User: What is the target, and where does the binder sit?

Advisor: The target is invasion protein IalB from Hyphomicrobiales, possibly one domain of it. The site is mostly strands and loops, mixing aromatic, aliphatic and charged side chains.

User: The target sequence is MGKYRRIIHPFENWTLICDENLKTRRKVCNISQSFTDEAGTQVFSWSLAANVDGKPFMILRAPAAVGAGSKISLKLAGMEHDVDIDVKACDTLVCIGYQPVGPMLRQQIVKETTARVSYSVNSDQIISIDAPFKGLAAALSAIK

The starting design, a 63-residue minibinder, is MIIKFKVNDKEYSVELPDEDLEVLRMIIFPLKDEDGKEYVYVEVSAKDSYGETGLYPFFIEIK

Here is the predicted structure of the unmutated complex.
Amino acid sequence: MGKYRRIIHPFENWTLICDENLKTRRKVCNISQSFTDEAGTQVFSWSLAANVDGKPFMILRAPAAVGAGSKISLKLAGMEHDVDIDVKACDTLVCIGYQPVGPMLRQQIVKETTARVSYSVNSDQIISIDAPFKGLAAALSAIK
Amino acid sequence: MIIKFKVNDKEYSVELPDEDLEVLRMIIFPLKDEDGKEYVYVEVSAKDSYGETGLYPFFIEIK
């Protein structure tokens, strides 16, 4: 019977989560940030994770009310235009999209800026969240 | 625990780290990296034997 250990390490604004195989000592990690409303309901979450080739992605989660076929918008510091992220799939709780981590996102992480995340629920209601990158670089450095 | 599923008539699987996990939800969709290489992304929400819910992401090369 294989056994895994989940390691949870908090950083500023971000949490490093790793699953370690106790036999092989291999770890698979992701780093996440979540936001809740006053009732404790998640209004946004995103994670940095790498595929098997080591290429990093941001995985973004908005409430299910956003709906399939919608977009999550990122306003990033120093960029003239928002990055629009298509919702790829929804379940009963969340709608999910993704963004490969390229040079512009790497600059945001290094410079510790704040992204403004926006999405629409019910066509005339815009929700905006300020999501700081501060702490993500430190969490990344902690992955061996 | 191995979970099998199909995307575009091709079979894929993911292995959860424990056999005791109670799968609550699973989302599956294709995604592309910056070079245009495609993967199947899988995200499993599951409850462990202590009652804690966690997220388990997977990236699988598209067949």

How are the variants judged?

Advisor: Each is compared with the best design so far. All structures and binding effects are computed, not measured.

User: What is predicted for aspartate in place of both Glu43 and Phe59 in the binder?

Advisor: Decline, and a large one. Asp43 keeps the salt bridge to target Arg61, but Asp59 loses most of the ring's packing against target Ala49, Ala50, Asn51 and Phe57. A small, charged side chain probably suits that patch poorly.

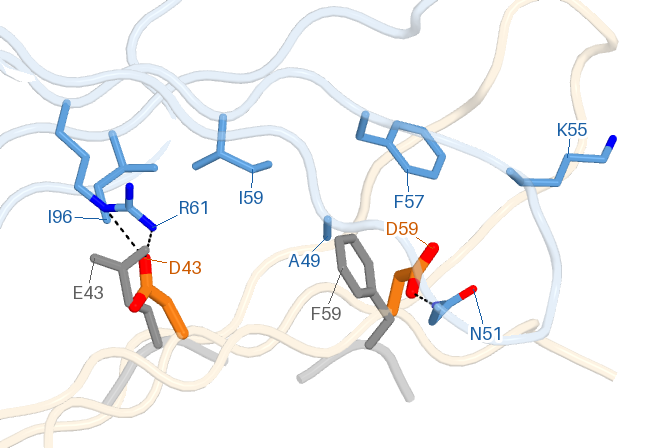
Aspartate in place of Phe59 and Glu43 near target Phe57 and Arg61, with old side chains gray, new ones orange and target residues blue. Each close-up shows one of several predicted models, with close polar atoms joined by dashes; some don't hold up in repeat predictions, and the text doesn't count them.

User: Would alanine in place of Leu31, with isoleucine in place of Leu55, be preferred?

Advisor: No, predicted binding is about the same. Ala31 keeps target Tyr98 but loses Phe57, and Ile55 loses a backbone hydrogen bond to target Arg6. A new salt bridge from binder Glu15 to target Arg26 may help compensate.

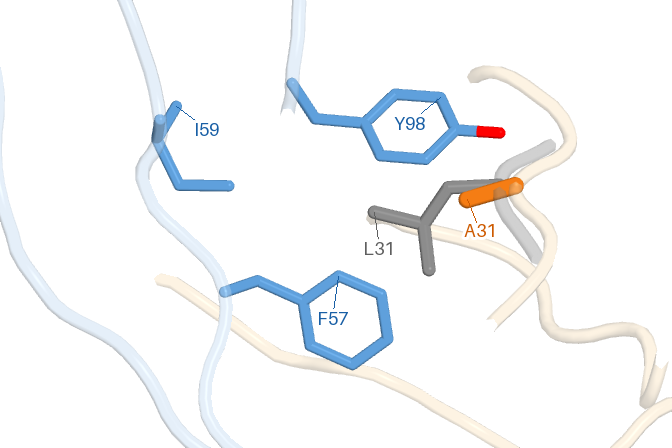
Alanine in place of Leu31, with target Phe57, Ile59 and Tyr98.

User: How would leucine in place of Tyr41 and methionine in place of Phe59 affect complex formation?

Advisor: It is predicted to be strongly disfavoured. Leu41 still meets target Ile59, but Met59 loses both target alanines and the binder shifts. Greasiness alone may not replace a flat ring.

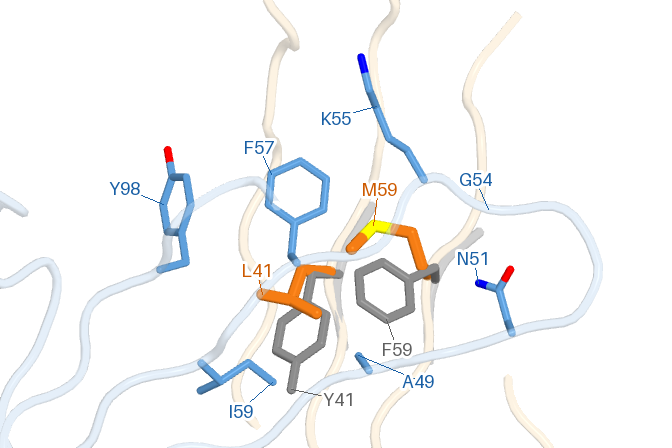
Methionine in place of Phe59 and leucine in place of Tyr41 near target Asn51, Phe57 and Ile59, with the old binder laid onto the new pose.

User: What would you expect from valine in place of Leu31 and aspartate in place of Pro57?

Advisor: Expect stronger binding, probably. Val31 retains target Phe57 and Tyr98. Where proline only grazed target Asn30, Asp57 forms a salt bridge with target Arg61, a plausible source of the gain. Both mutations carry forward.

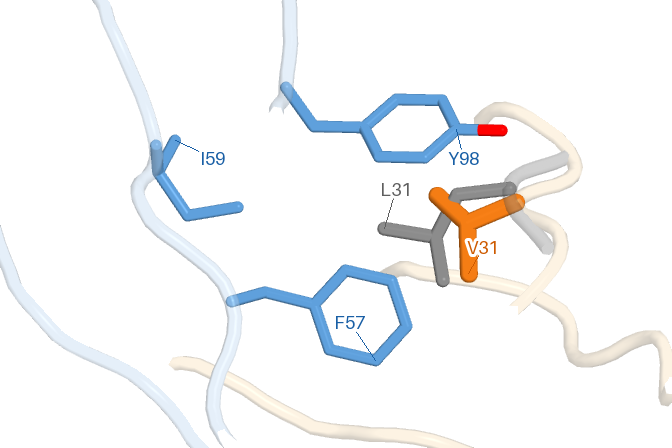
Valine in place of Leu31, with target Phe57, Ile59 and Tyr98.

User: Say we put isoleucine in place of Tyr41 and serine in place of Asp48. Gain, loss or no real change?

Advisor: A predicted loss. Ile41 reaches more of the target, adding Phe57 and Tyr98, but Ser48 drops the hydrogen bond to target Tyr4, and binder Tyr39 loses its bond to target Asp53. Extra packing may not repay those losses.

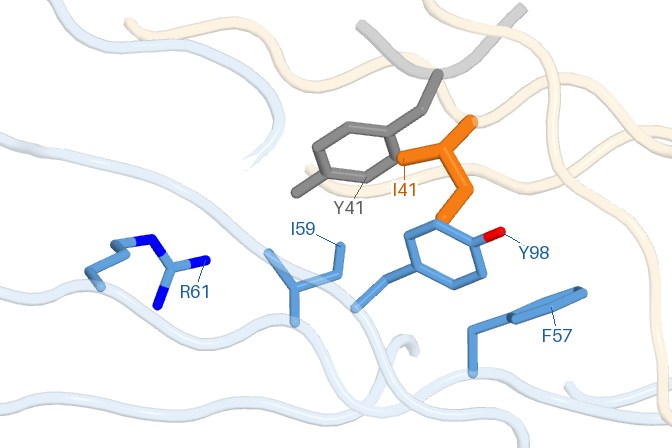
Isoleucine in place of Tyr41, with target Phe57, Ile59 and Tyr98.

User: What happens to affinity with aspartate in place of Glu43 and arginine in place of Phe59?

Advisor: Predicted affinity falls sharply. Asp43 still pairs with target Arg61, and Arg59 pairs with target Asp53, but the ring's packing on Ala49, Ala50 and Asn51 disappears. So does the backbone bond from binder Lys32 to target Tyr98. Again, the missing ring looks costly.

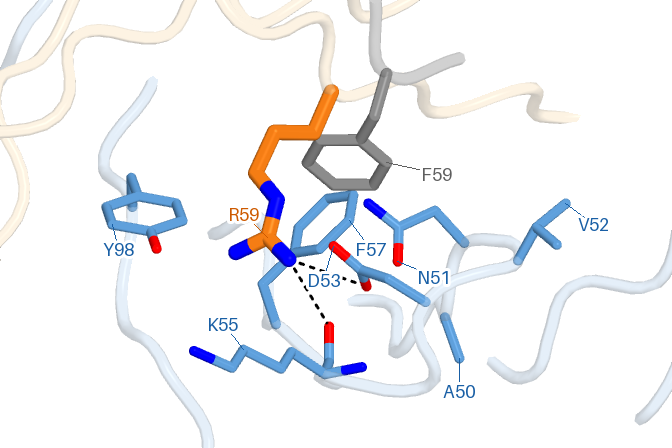
Arginine in place of Phe59, with target Asn51, Asp53, Lys55 and Phe57.

User: What is your short verdict on tyrosine in place of Phe29 and leucine in place of Glu52?

Advisor: A steep predicted decline. Tyr29 keeps target Lys88, Ile96 and Tyr98 but loses Ala89, while Leu52 gives up a salt bridge to target Arg6. The added hydroxyl may fit badly, though neither mutation is isolated.

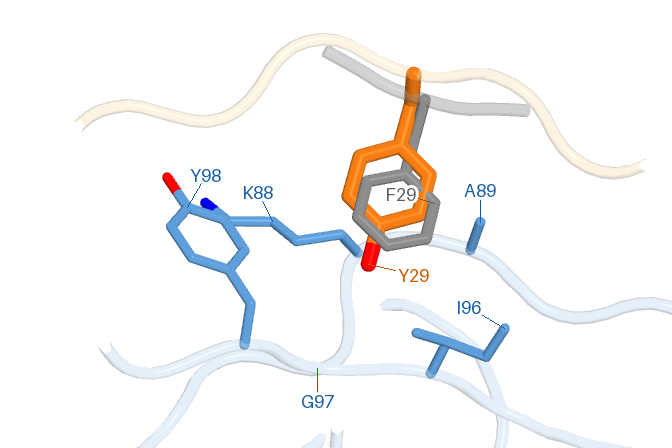
Tyrosine in place of Phe29, with target Lys88, Ala89, Ile96 and Tyr98.

User: Would methionine in place of Glu15 and serine in place of Pro17 be preferred?

Advisor: No, the best design so far is predicted to bind better. Met15 loses a faint contact with target Arg26, and Ser17 trades target Asp19 and Asn21 for Tyr4. Neighbouring binder Asp18 lets go of target Gly2 and Lys3, suggesting that proline's rigidity positions this loop.

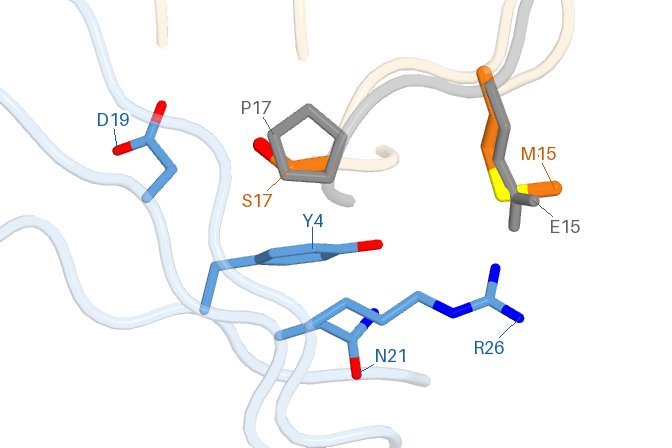
Serine in place of Pro17 and methionine in place of Glu15, with target Tyr4, Asp19, Asn21 and Arg26.

User: Predict complex formation with leucine in place of Pro17 and arginine in place of Lys37.

Advisor: It is predicted to be disfavoured. Arg37 preserves the salt bridge to target Asp53. Leu17 rests against target Tyr4, Asp19 and Asn21, but its backbone bond to Asn21 is gone, and binder Asp18 again loses its grip, consistent with a loop that needs proline.

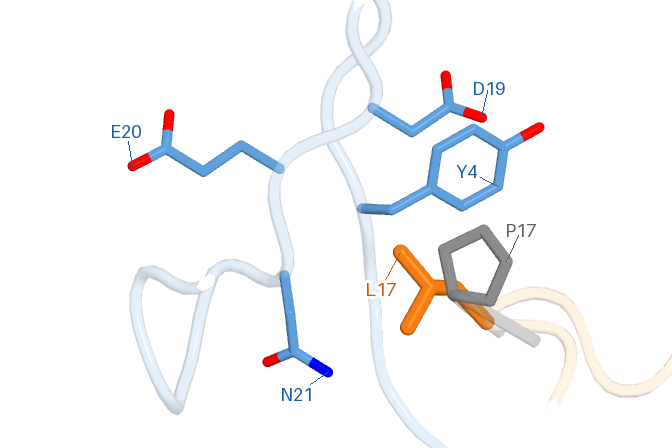
Leucine in place of Pro17, with target Tyr4, Asp19 and Asn21.

User: What should I expect from aspartate in place of Glu52 and lysine in place of Leu55?

Advisor: Expect weaker binding. The shorter Asp52 loses the salt bridge to target Arg6, and Lys55 brings positive charge close to target Arg61, where repulsion is likely.

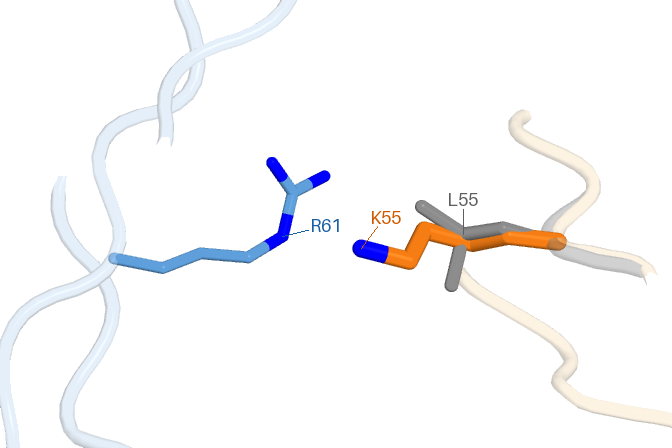
Lysine in place of Leu55, with target Arg61.

User: Gain, loss or neither for tryptophan in place of Gly54 and histidine in place of Tyr56?

Advisor: Loss, as modelled. Trp54 gains contacts with target Tyr4 and Arg6, but His56 gives up tyrosine's hydrogen bond to target Asp19 and its packing on Val28. Binder Thr53 also loses its backbone bond to Arg6, perhaps disturbed by the new bulk.

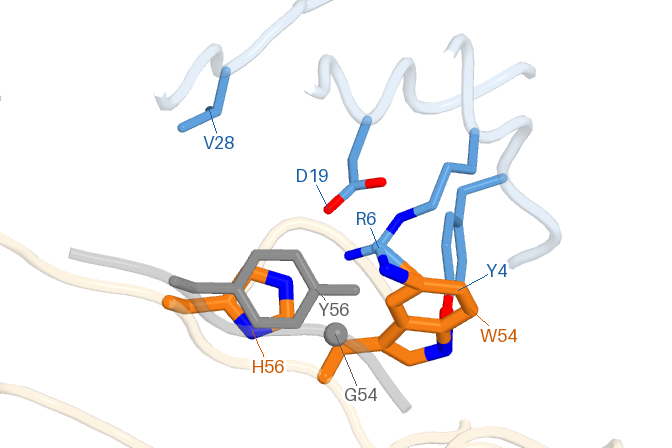
Histidine in place of Tyr56 and tryptophan in place of Gly54, with target Tyr4, Arg6, Asp19 and Val28.

User: How does affinity respond to tryptophan in place of Arg25 and isoleucine in place of Thr53?

Advisor: Predicted affinity holds steady. Trp25 exchanges a salt bridge with target Asp91 for packing on Asp91, Leu93 and Val94, apparently an even trade. Ile53 keeps the bond to target Arg6, which uses its backbone.

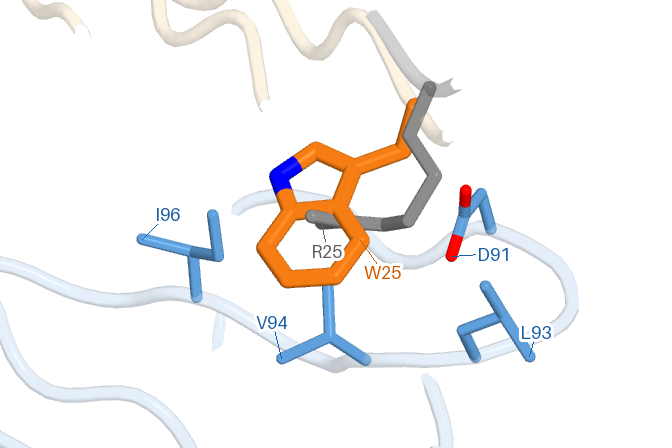
Tryptophan in place of Arg25, with target Asp91, Leu93 and Val94.

User: What about tryptophan in place of Tyr39 and serine in place of Glu43?

Advisor: Improvement, by prediction. Trp39 loses a hydrogen bond to target Asp53 but lies across Asn51, Val52 and Asp53. Ser43 swaps its salt bridge with target Arg61 for a hydrogen bond, while binder Tyr41 gains a bond to Arg61 and binder Asp57 one to target Asn30. The broader ring and rearranged polar network may both help. Both mutations are kept.

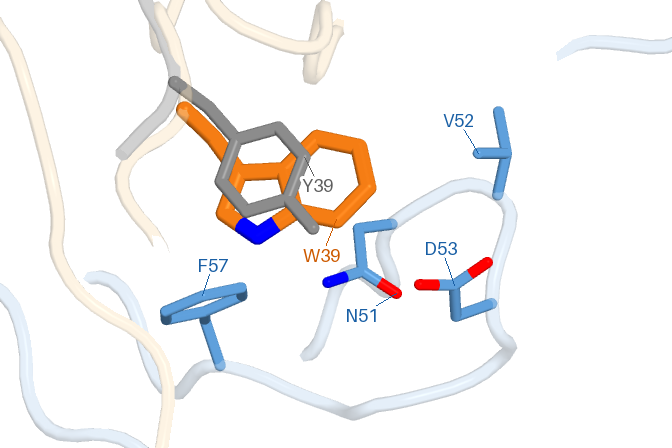
Tryptophan in place of Tyr39, with target Asn51, Val52 and Asp53.

User: Would arginine in place of Glu19 and threonine in place of Val31 be preferred?

Advisor: No, predicted binding is far weaker. Arg19, in a loop that previously contacted the target's N-terminus, pairs with target Asp19 but approaches the positive Arg6, and nearby contacts break. Thr31 loses target Phe57. Alanine lost that contact without an overall penalty, so charge repulsion or threonine's polarity seems a likelier cause.

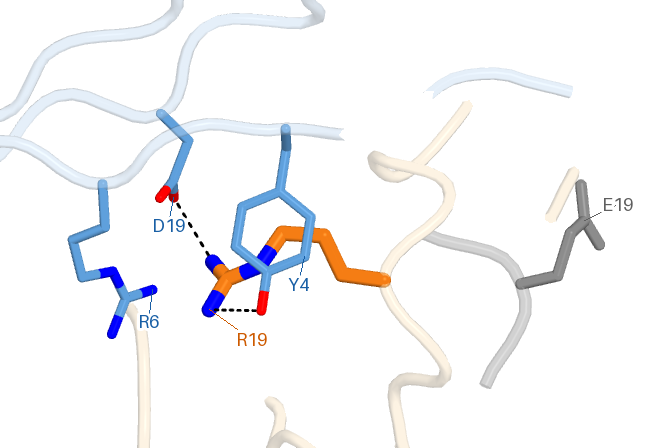
Arginine in place of Glu19 near target Tyr4, Arg6 and Asp19, with the old binder laid onto the new pose.

User: How would glutamate in place of both Lys32 and Thr53 affect complex formation?

Advisor: It is predicted to be essentially unaffected. These positions bond to target Tyr98 and Arg6, respectively, through their backbones, which probably explains why even a charge reversal is tolerated.

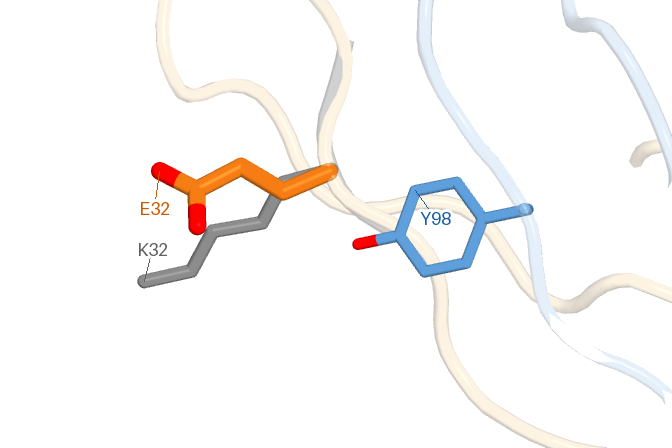
Glutamate in place of Lys32, with target Tyr98.

User: What would you expect from proline in place of Ser49 and glutamate in place of Asp57?

Advisor: Expect roughly unchanged binding. Binder position 49 makes no lasting contact either way. Glu57 keeps target Arg61 and Ala49, moving its hydrogen bond from Asn30 to Ser47, so either acid appears to serve.

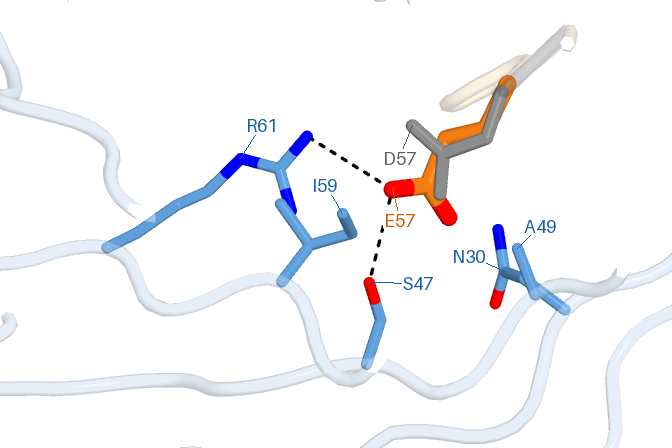
Glutamate in place of Asp57, with target Asn30, Ser47, Ala49 and Arg61.

User: Say we put alanine in place of Val42, valine in place of Glu52 and leucine in place of Phe58. Gain, loss or neither?

Advisor: A predicted gain, and all three are kept. Position 42 remains out of steady contact, Leu58 preserves packing on target Val28, and Val52 gives up the salt bridge to target Arg6. Binder Asp57 adds a bond to target Ser47, but the contacts don't clearly explain the improvement. That salt bridge seems dispensable, so its loss alone may not explain the earlier declines.

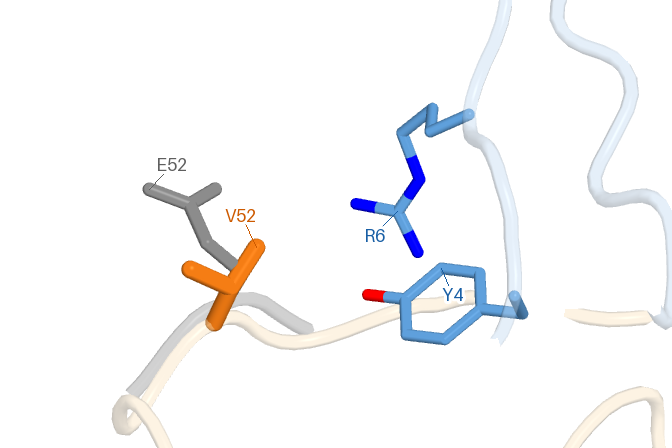
Valine in place of Glu52, with target Tyr4 and Arg6.

User: Which design is best overall?

Advisor: That variant, which is predicted to bind far better than the start, with a confidently modelled interface. It carries Val31, Trp39, Ala42, Ser43, Val52, Asp57 and Leu58.

Its sequence is MIIKFKVNDKEYSVELPDEDLEVLRMIIFPVKDEDGKEWVYASVSAKDSYGVTGLYDLFIEIK

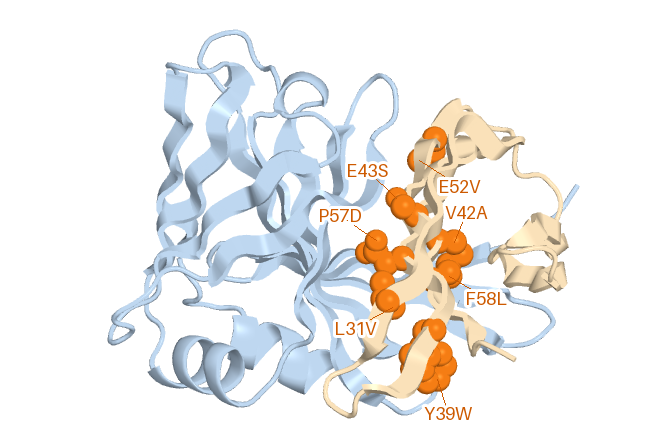
The final complex, with the target pale blue, the binder pale orange and side chains that differ from the start as orange spheres.

User: What does this target want from a binder?

Advisor: The predictions favor a nonpolar centre, with binder Phe59 over target Ala49 to Asn51 and Phe57, Phe29 against target Ile96 and Tyr98, and a compact hydrophobe at binder position 31. They also favor a broad ring at binder position 39 and, around target Arg61, an acid at 57 supported by Tyr41 and Ser43. Binder Pro17, Asp48 and Tyr56 appear to secure the edge near target Tyr4 and Asp19, while binder positions 25, 32 and 53 tolerate change.

Since mutations came in groups, individual credit is inferred. Still, the predictions argue against replacing Phe59 or Pro17, adding hydroxyls at binder positions 29 or 31, and placing positive charge beside target Arg6 or Arg61.